# A minibinder against a cyclic nucleotide-binding protein

The target was a cyclic nucleotide-binding protein from Cyanobacteriota, or possibly one domain of it. The site combined a largely hydrophobic helical surface with neighbouring strands and polar loops, and the 67-residue binder met it mainly through its third helix.

Target sequence: MSEPVKTVEIFQKSSSPLTYVAGQTIFEEGETGSVMYGIIQGEVELVVDGKVVETITAGDVFGEGALVQPEHDRASTAIAKTDCIIACLDRERFLFAIENTPMFAIDVLRSYSNRARRLKRMVAFYLQ

Starting binder: NRKRRRKEKKELYQSWMKRIEKASDEELREMKKYLKKAAKNGEFGDVYLILYMLVDITLIIRAIAEL

All structures and binding outcomes here were predicted by computation, not measured. Each mutant was compared with the parent sequence, the best design up to that point. Mutated positions belong to the binder, and their contact partners to the target.

## Helix 3 and the loop contacts

The first mutant combined A39->V, K40->S and I60->D. A39 had no stable partner, K40 grazed target D49, and I60 lay against G65, V68, Q69 and Y112. Predicted binding was higher, and this became the parent sequence. V39 packed on D49, while D60 hydrogen-bonded to Q69 and Y112, whose polar groups may suit a carboxylate.

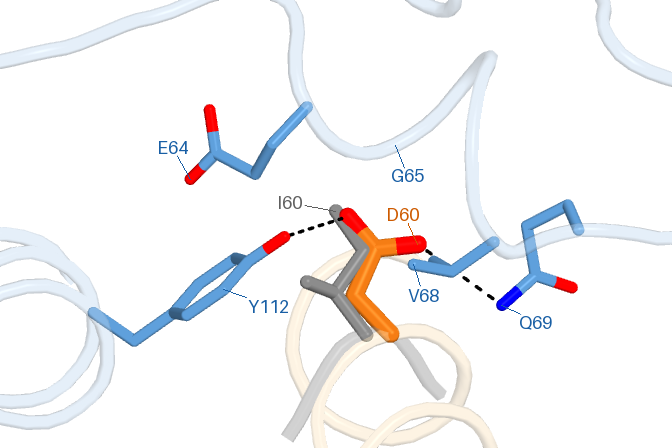
I60->D near target V68, Q69 and Y112, with the old side chain gray, the new one orange and target residues blue. Here and below, any dashes link polar atoms that lie close in one sampled model; the text goes by what most predictions agree on, which may be fewer bonds.

R6->F and I57->M replaced contacts with target L127 and Q128, and with Y112, R115 and A116, respectively. Predicted affinity worsened. F6 lost a backbone hydrogen bond to Q128; M57 additionally reached L119 but may have been too long.

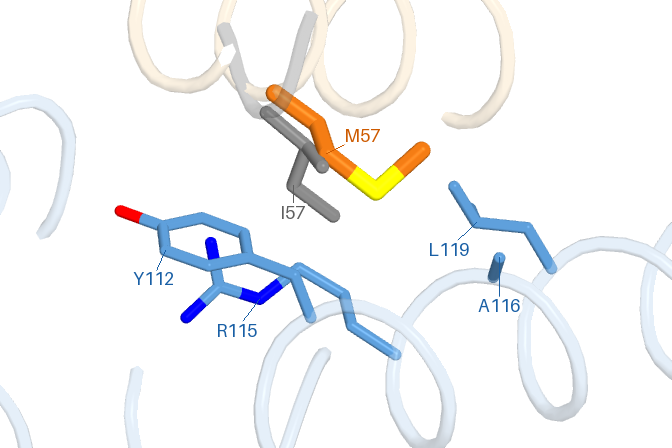
I57->M near target Y112, R115, A116 and L119.

D60->L and A63->N altered the hydrogen-bonding aspartate and an alanine resting on target V68. The computed verdict was strongly detrimental. N63 stayed on V68, but leucine could not bond to Q69 or Y112, a likely cost.

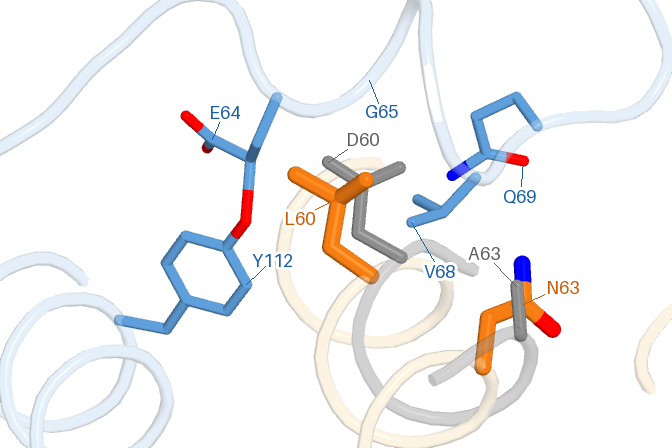
D60->L and A63->N near target V68, Q69 and Y112.

K32->I, Y52->R and I64->S came together. K32 had brushed target D73 and A75, Y52 had packed on V48 and bonded to the A75 backbone, and I64 had covered V68 and Y112. With these mutations, binding was expected to be far poorer. No reliable bound structure emerged, perhaps because two packing side chains were gone.

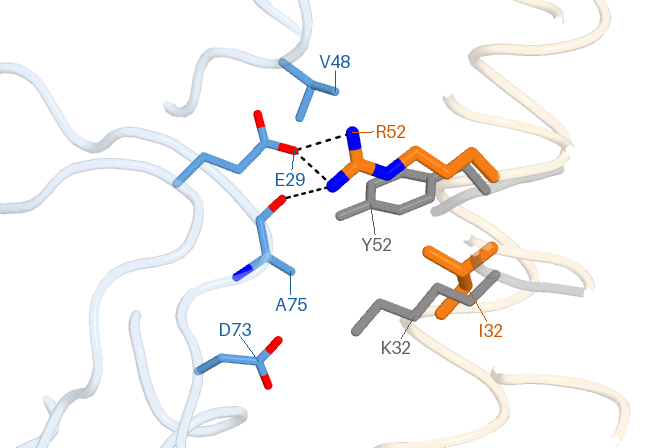
Y52->R and K32->I near target V48, D73 and A75.

R29->Q, K32->Q and L54->M changed a salt bridge to target E71, the light contacts of K32, and packing on A116 and L119. Modelling suggested poorer binding. M54 kept both partners, but neither glutamine found one, so lost charge pairing may have mattered.

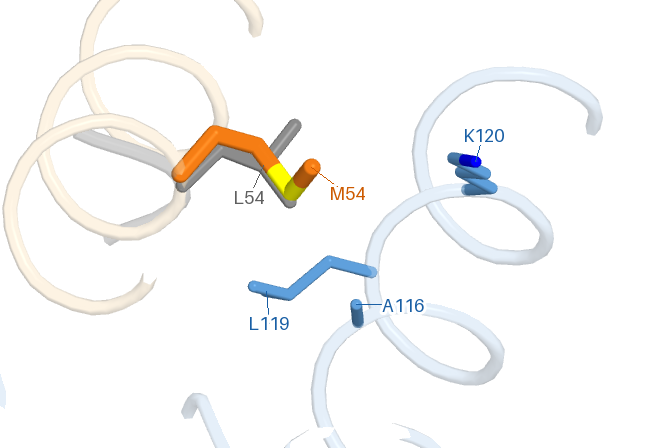
L54->M near target A116, L119 and K120.

K36->R and D56->A replaced a lysine that paired with target E29 and packed on V48, and an aspartate barely reaching A75. Predicted binding was higher, and both entered the parent sequence. R36 kept those contacts and also packed on E29, plausibly through its broad guanidinium group. A56 still only grazed A75, though shedding an unpaired charge may have helped.

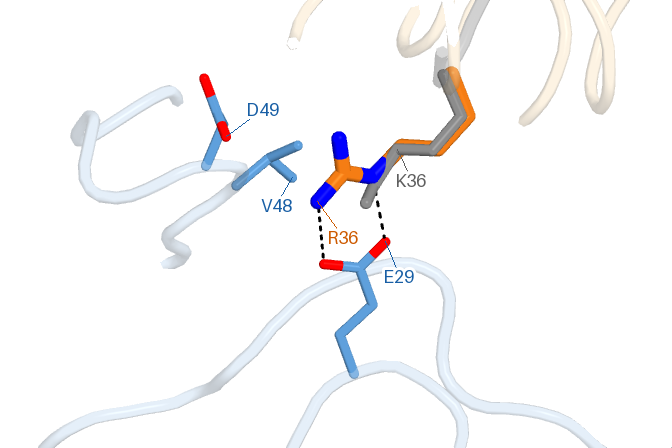
K36->R near target E29, V48 and D49.

L54->Q and I64->A affected packing on target L119 and K120, and on V68, L109 and Y112. Predicted affinity worsened sharply. Q54 scarcely reached L119 and A64 retained only V68, suggesting too little hydrophobic cover.

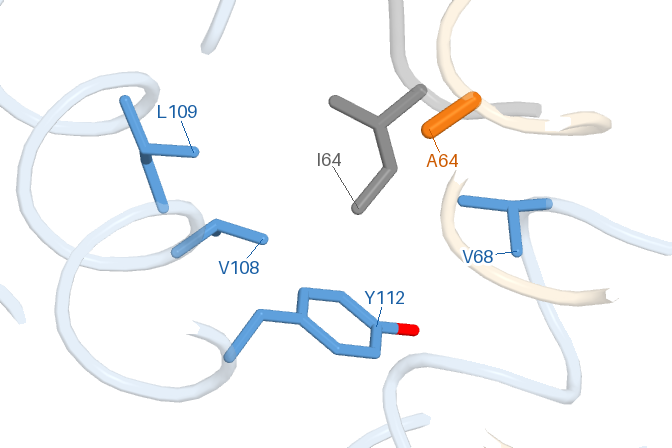
I64->A near target V68, L109 and Y112.

## The strands and nearby helical surface

R36->K and V39->Y changed the residues lying on target E29 and V48, and on D49. The computed verdict was strongly detrimental. K36 kept only the salt bridge. Y39 reached V48, possibly crowding out binder Y52, which lost its hold on V48 and A75.

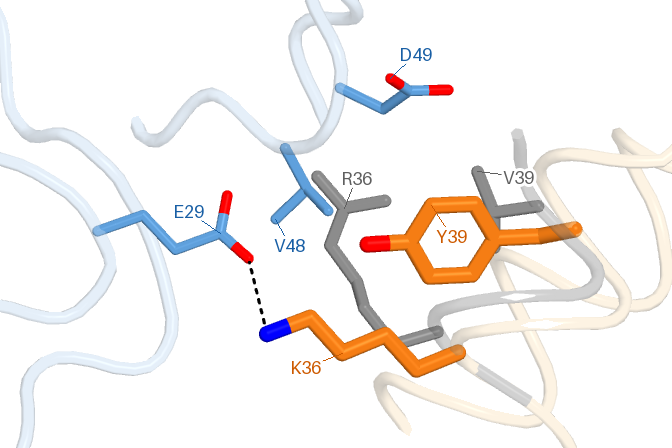
R36->K and V39->Y near target E29, V48 and D49.

R6->I, M17->Q and M53->F replaced marginal contacts with target Q128 and K120, and packing on V53. With these mutations, binding was expected to be much poorer. I6 met L127, Q17 still grazed K120, and F53 added V48 and S76. The added contacts did not explain the loss, though a rigid ring may have fitted badly.

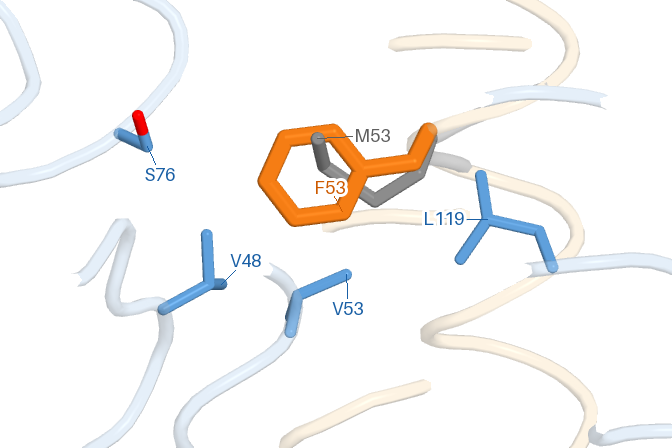
M53->F near target V48, V53 and S76.

Y13->N and L49->V shortened residues resting on target V123 and on V48, K51 and V53. Modelling suggested poorer binding. N13 shifted to L127 and V49 held only V48, probably too short to span the strands.

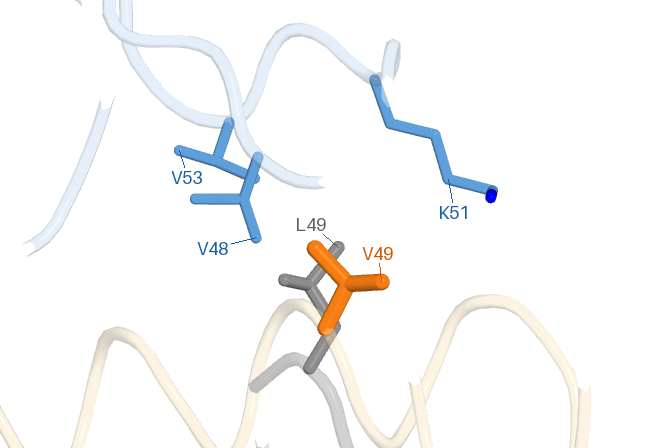
L49->V near target V48, K51 and V53.

L49->F and L54->A changed that strand-spanning leucine and the one on target L119 and K120. Predicted binding was far lower. F49 added M122, but A54 hardly touched L119, and binder I57 lost Y112 and A116, hinting that helix 3 sat differently.

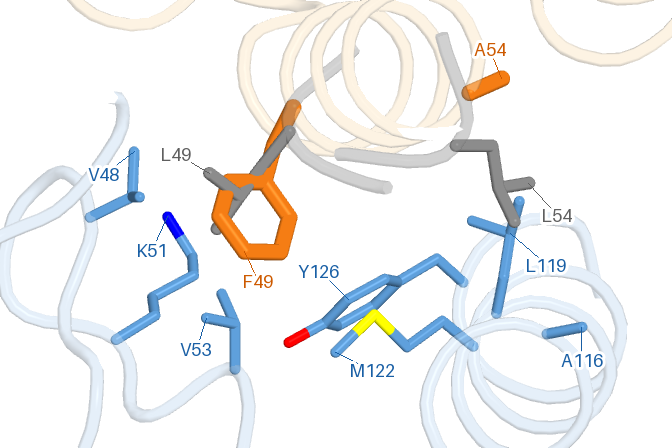
L49->F and L54->A near target V48, V53, L119 and M122.

D46->S, L49->Y and L59->V involved a faint contact with target Y126, the strand packing, and a backbone hydrogen bond to Q69. Predicted affinity worsened greatly. S46 still grazed Y126, Y49 lost V53, and V59 merely packed on Q69. Binder S40 and D60 also lost hydrogen bonds to D49 and Y112, so the disturbance apparently spread.

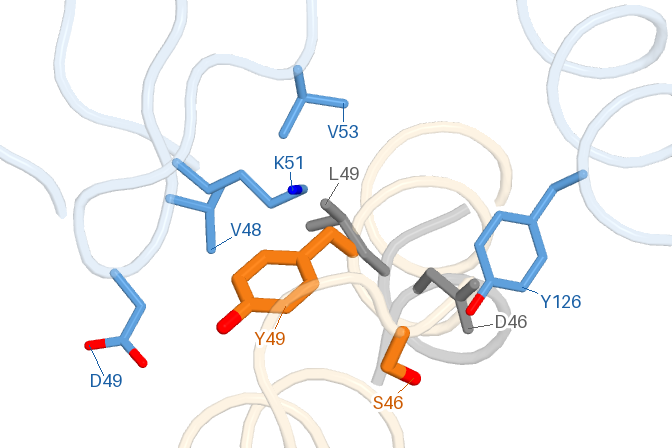
L49->Y and D46->S near target V48, K51, V53 and Y126.

Y52->E and M53->L replaced neighbours contacting target V48 and A75, and V53. The computed verdict was strongly detrimental, with no dependable bound structure. Like arginine earlier, glutamate may have been a poor substitute for the ring against V48.

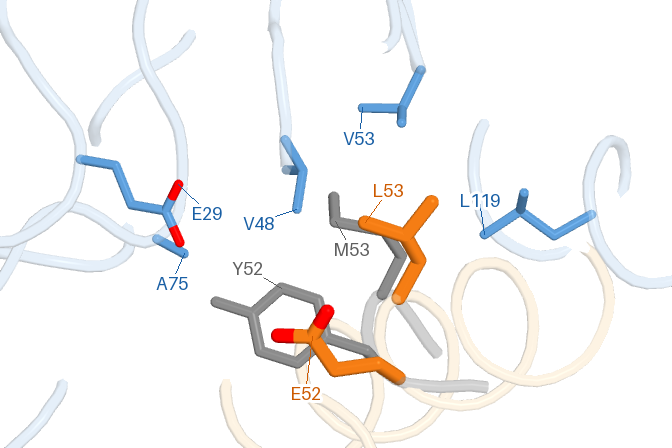
M53->L and Y52->E near target V48, V53 and A75.

## Around target Y112 and the binder's first helix

I61->L and A63->T altered packing on target L109 and Y112, and on V68. With these mutations, binding was expected to be far poorer. All those contacts survived and T63 added a hydrogen bond to Q69, leaving the loss unexplained.

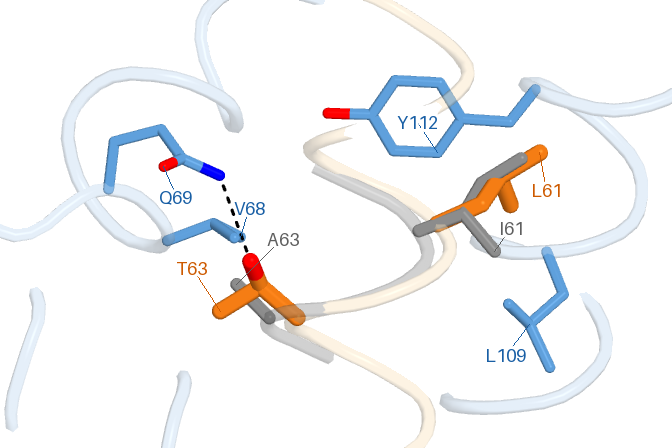
I61->L and A63->T near target V68, Q69, L109 and Y112.

K9->Y and I61->Y changed a lysine without a stable partner and the isoleucine on target L109 and Y112. Modelling suggested poorer binding. Y9 reached Y126, but Y61 lost Y112, perhaps because this position needed isoleucine's particular shape.

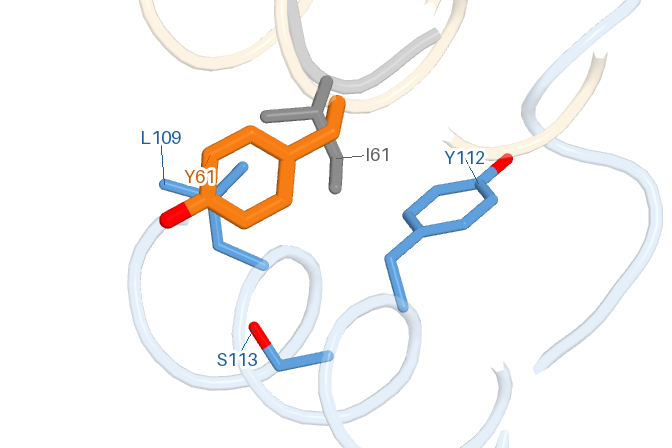
I61->Y near target L109, Y112 and S113.

Y13->I and R36->K changed the residues on target V123 and on E29 and V48. Predicted binding was much lower. K36 kept its partners, while I13 left V123 for Y126 and L127. As with asparagine, losing the ring may have loosened this end.

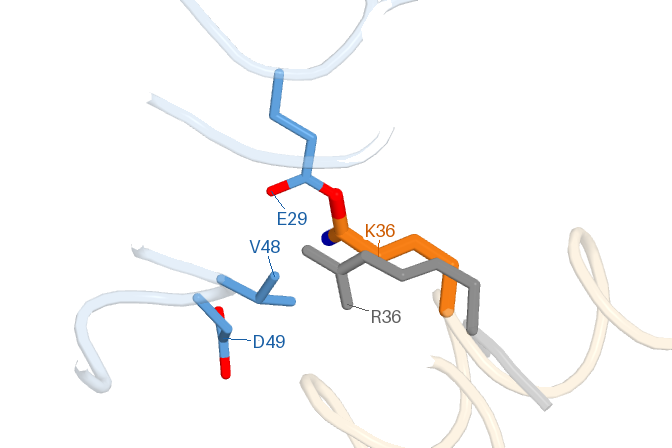
R36->K near target E29, V48 and D49.

Y13->F and I57->V trimmed the residues on target V123 and on Y112, R115 and A116. Predicted affinity improved, and this became the parent sequence. F13 kept V123 and added Y126, while V57 retained Y112 and A116. An aromatic ring at 13 and a compact residue at 57 may both have fitted well.

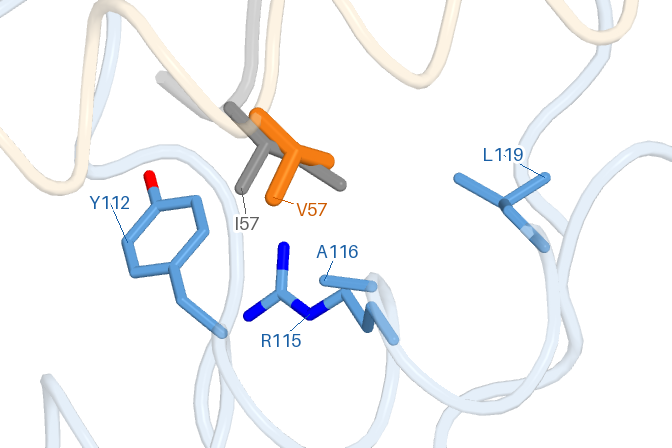
I57->V near target Y112, R115, A116 and L119.

R5->I and M53->L changed an arginine without a stable partner and the methionine on target V53 and L119. The computed verdict was strongly detrimental. I5 found no partner and L53 kept both, so the contacts offered little explanation. Every replacement of M53 had accompanied a large predicted loss, suggesting that its flexible, unbranched chain mattered.

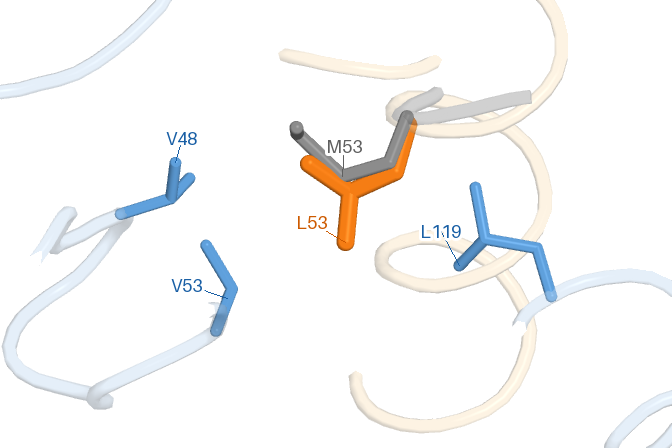
M53->L near target V48, V53 and L119.

## What the target wants

The best design carried Y13->F, K36->R, A39->V, K40->S, D56->A, I57->V and I60->D. It was predicted to bind far better than the starting design, with a confidently modelled interface.

Final binder: NRKRRRKEKKELFQSWMKRIEKASDEELREMKKYLRKAVSNGEFGDVYLILYMLVAVTLDIRAIAEL

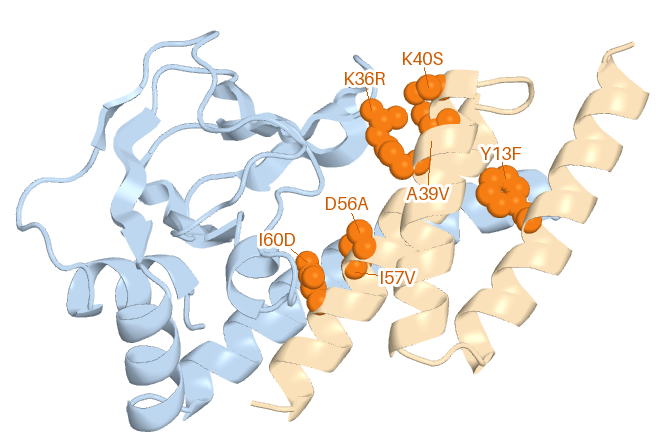
The final complex, with the target pale blue, the binder pale orange and mutated side chains as orange spheres.

Because mutations came in groups, preferences at single positions remained inferences. The predictions favored a closely fitted hydrophobic face on binder helix 3: L49 and M53 on the target's strands, Y52 on V48 and A75, L54 on L119, and compact V57 with I61 and I64 around Y112. On helix 1, they favored an aromatic ring at 13 against target V123.

Around that core, they favored polar groups with specific partners: binder D60 with target Q69 and Y112, R36 with E29, and S40 with D49. Small residues appeared to suit binder positions 39, 56 and 63.

The predictions disfavored rings at binder positions 39, 49, 53 and 61, charges at 52, and smaller or polar residues at 54 and 64. Even conservative swaps to leucine at 53 and 61 accompanied large predicted losses, so side-chain shape appeared to matter more than extra contacts.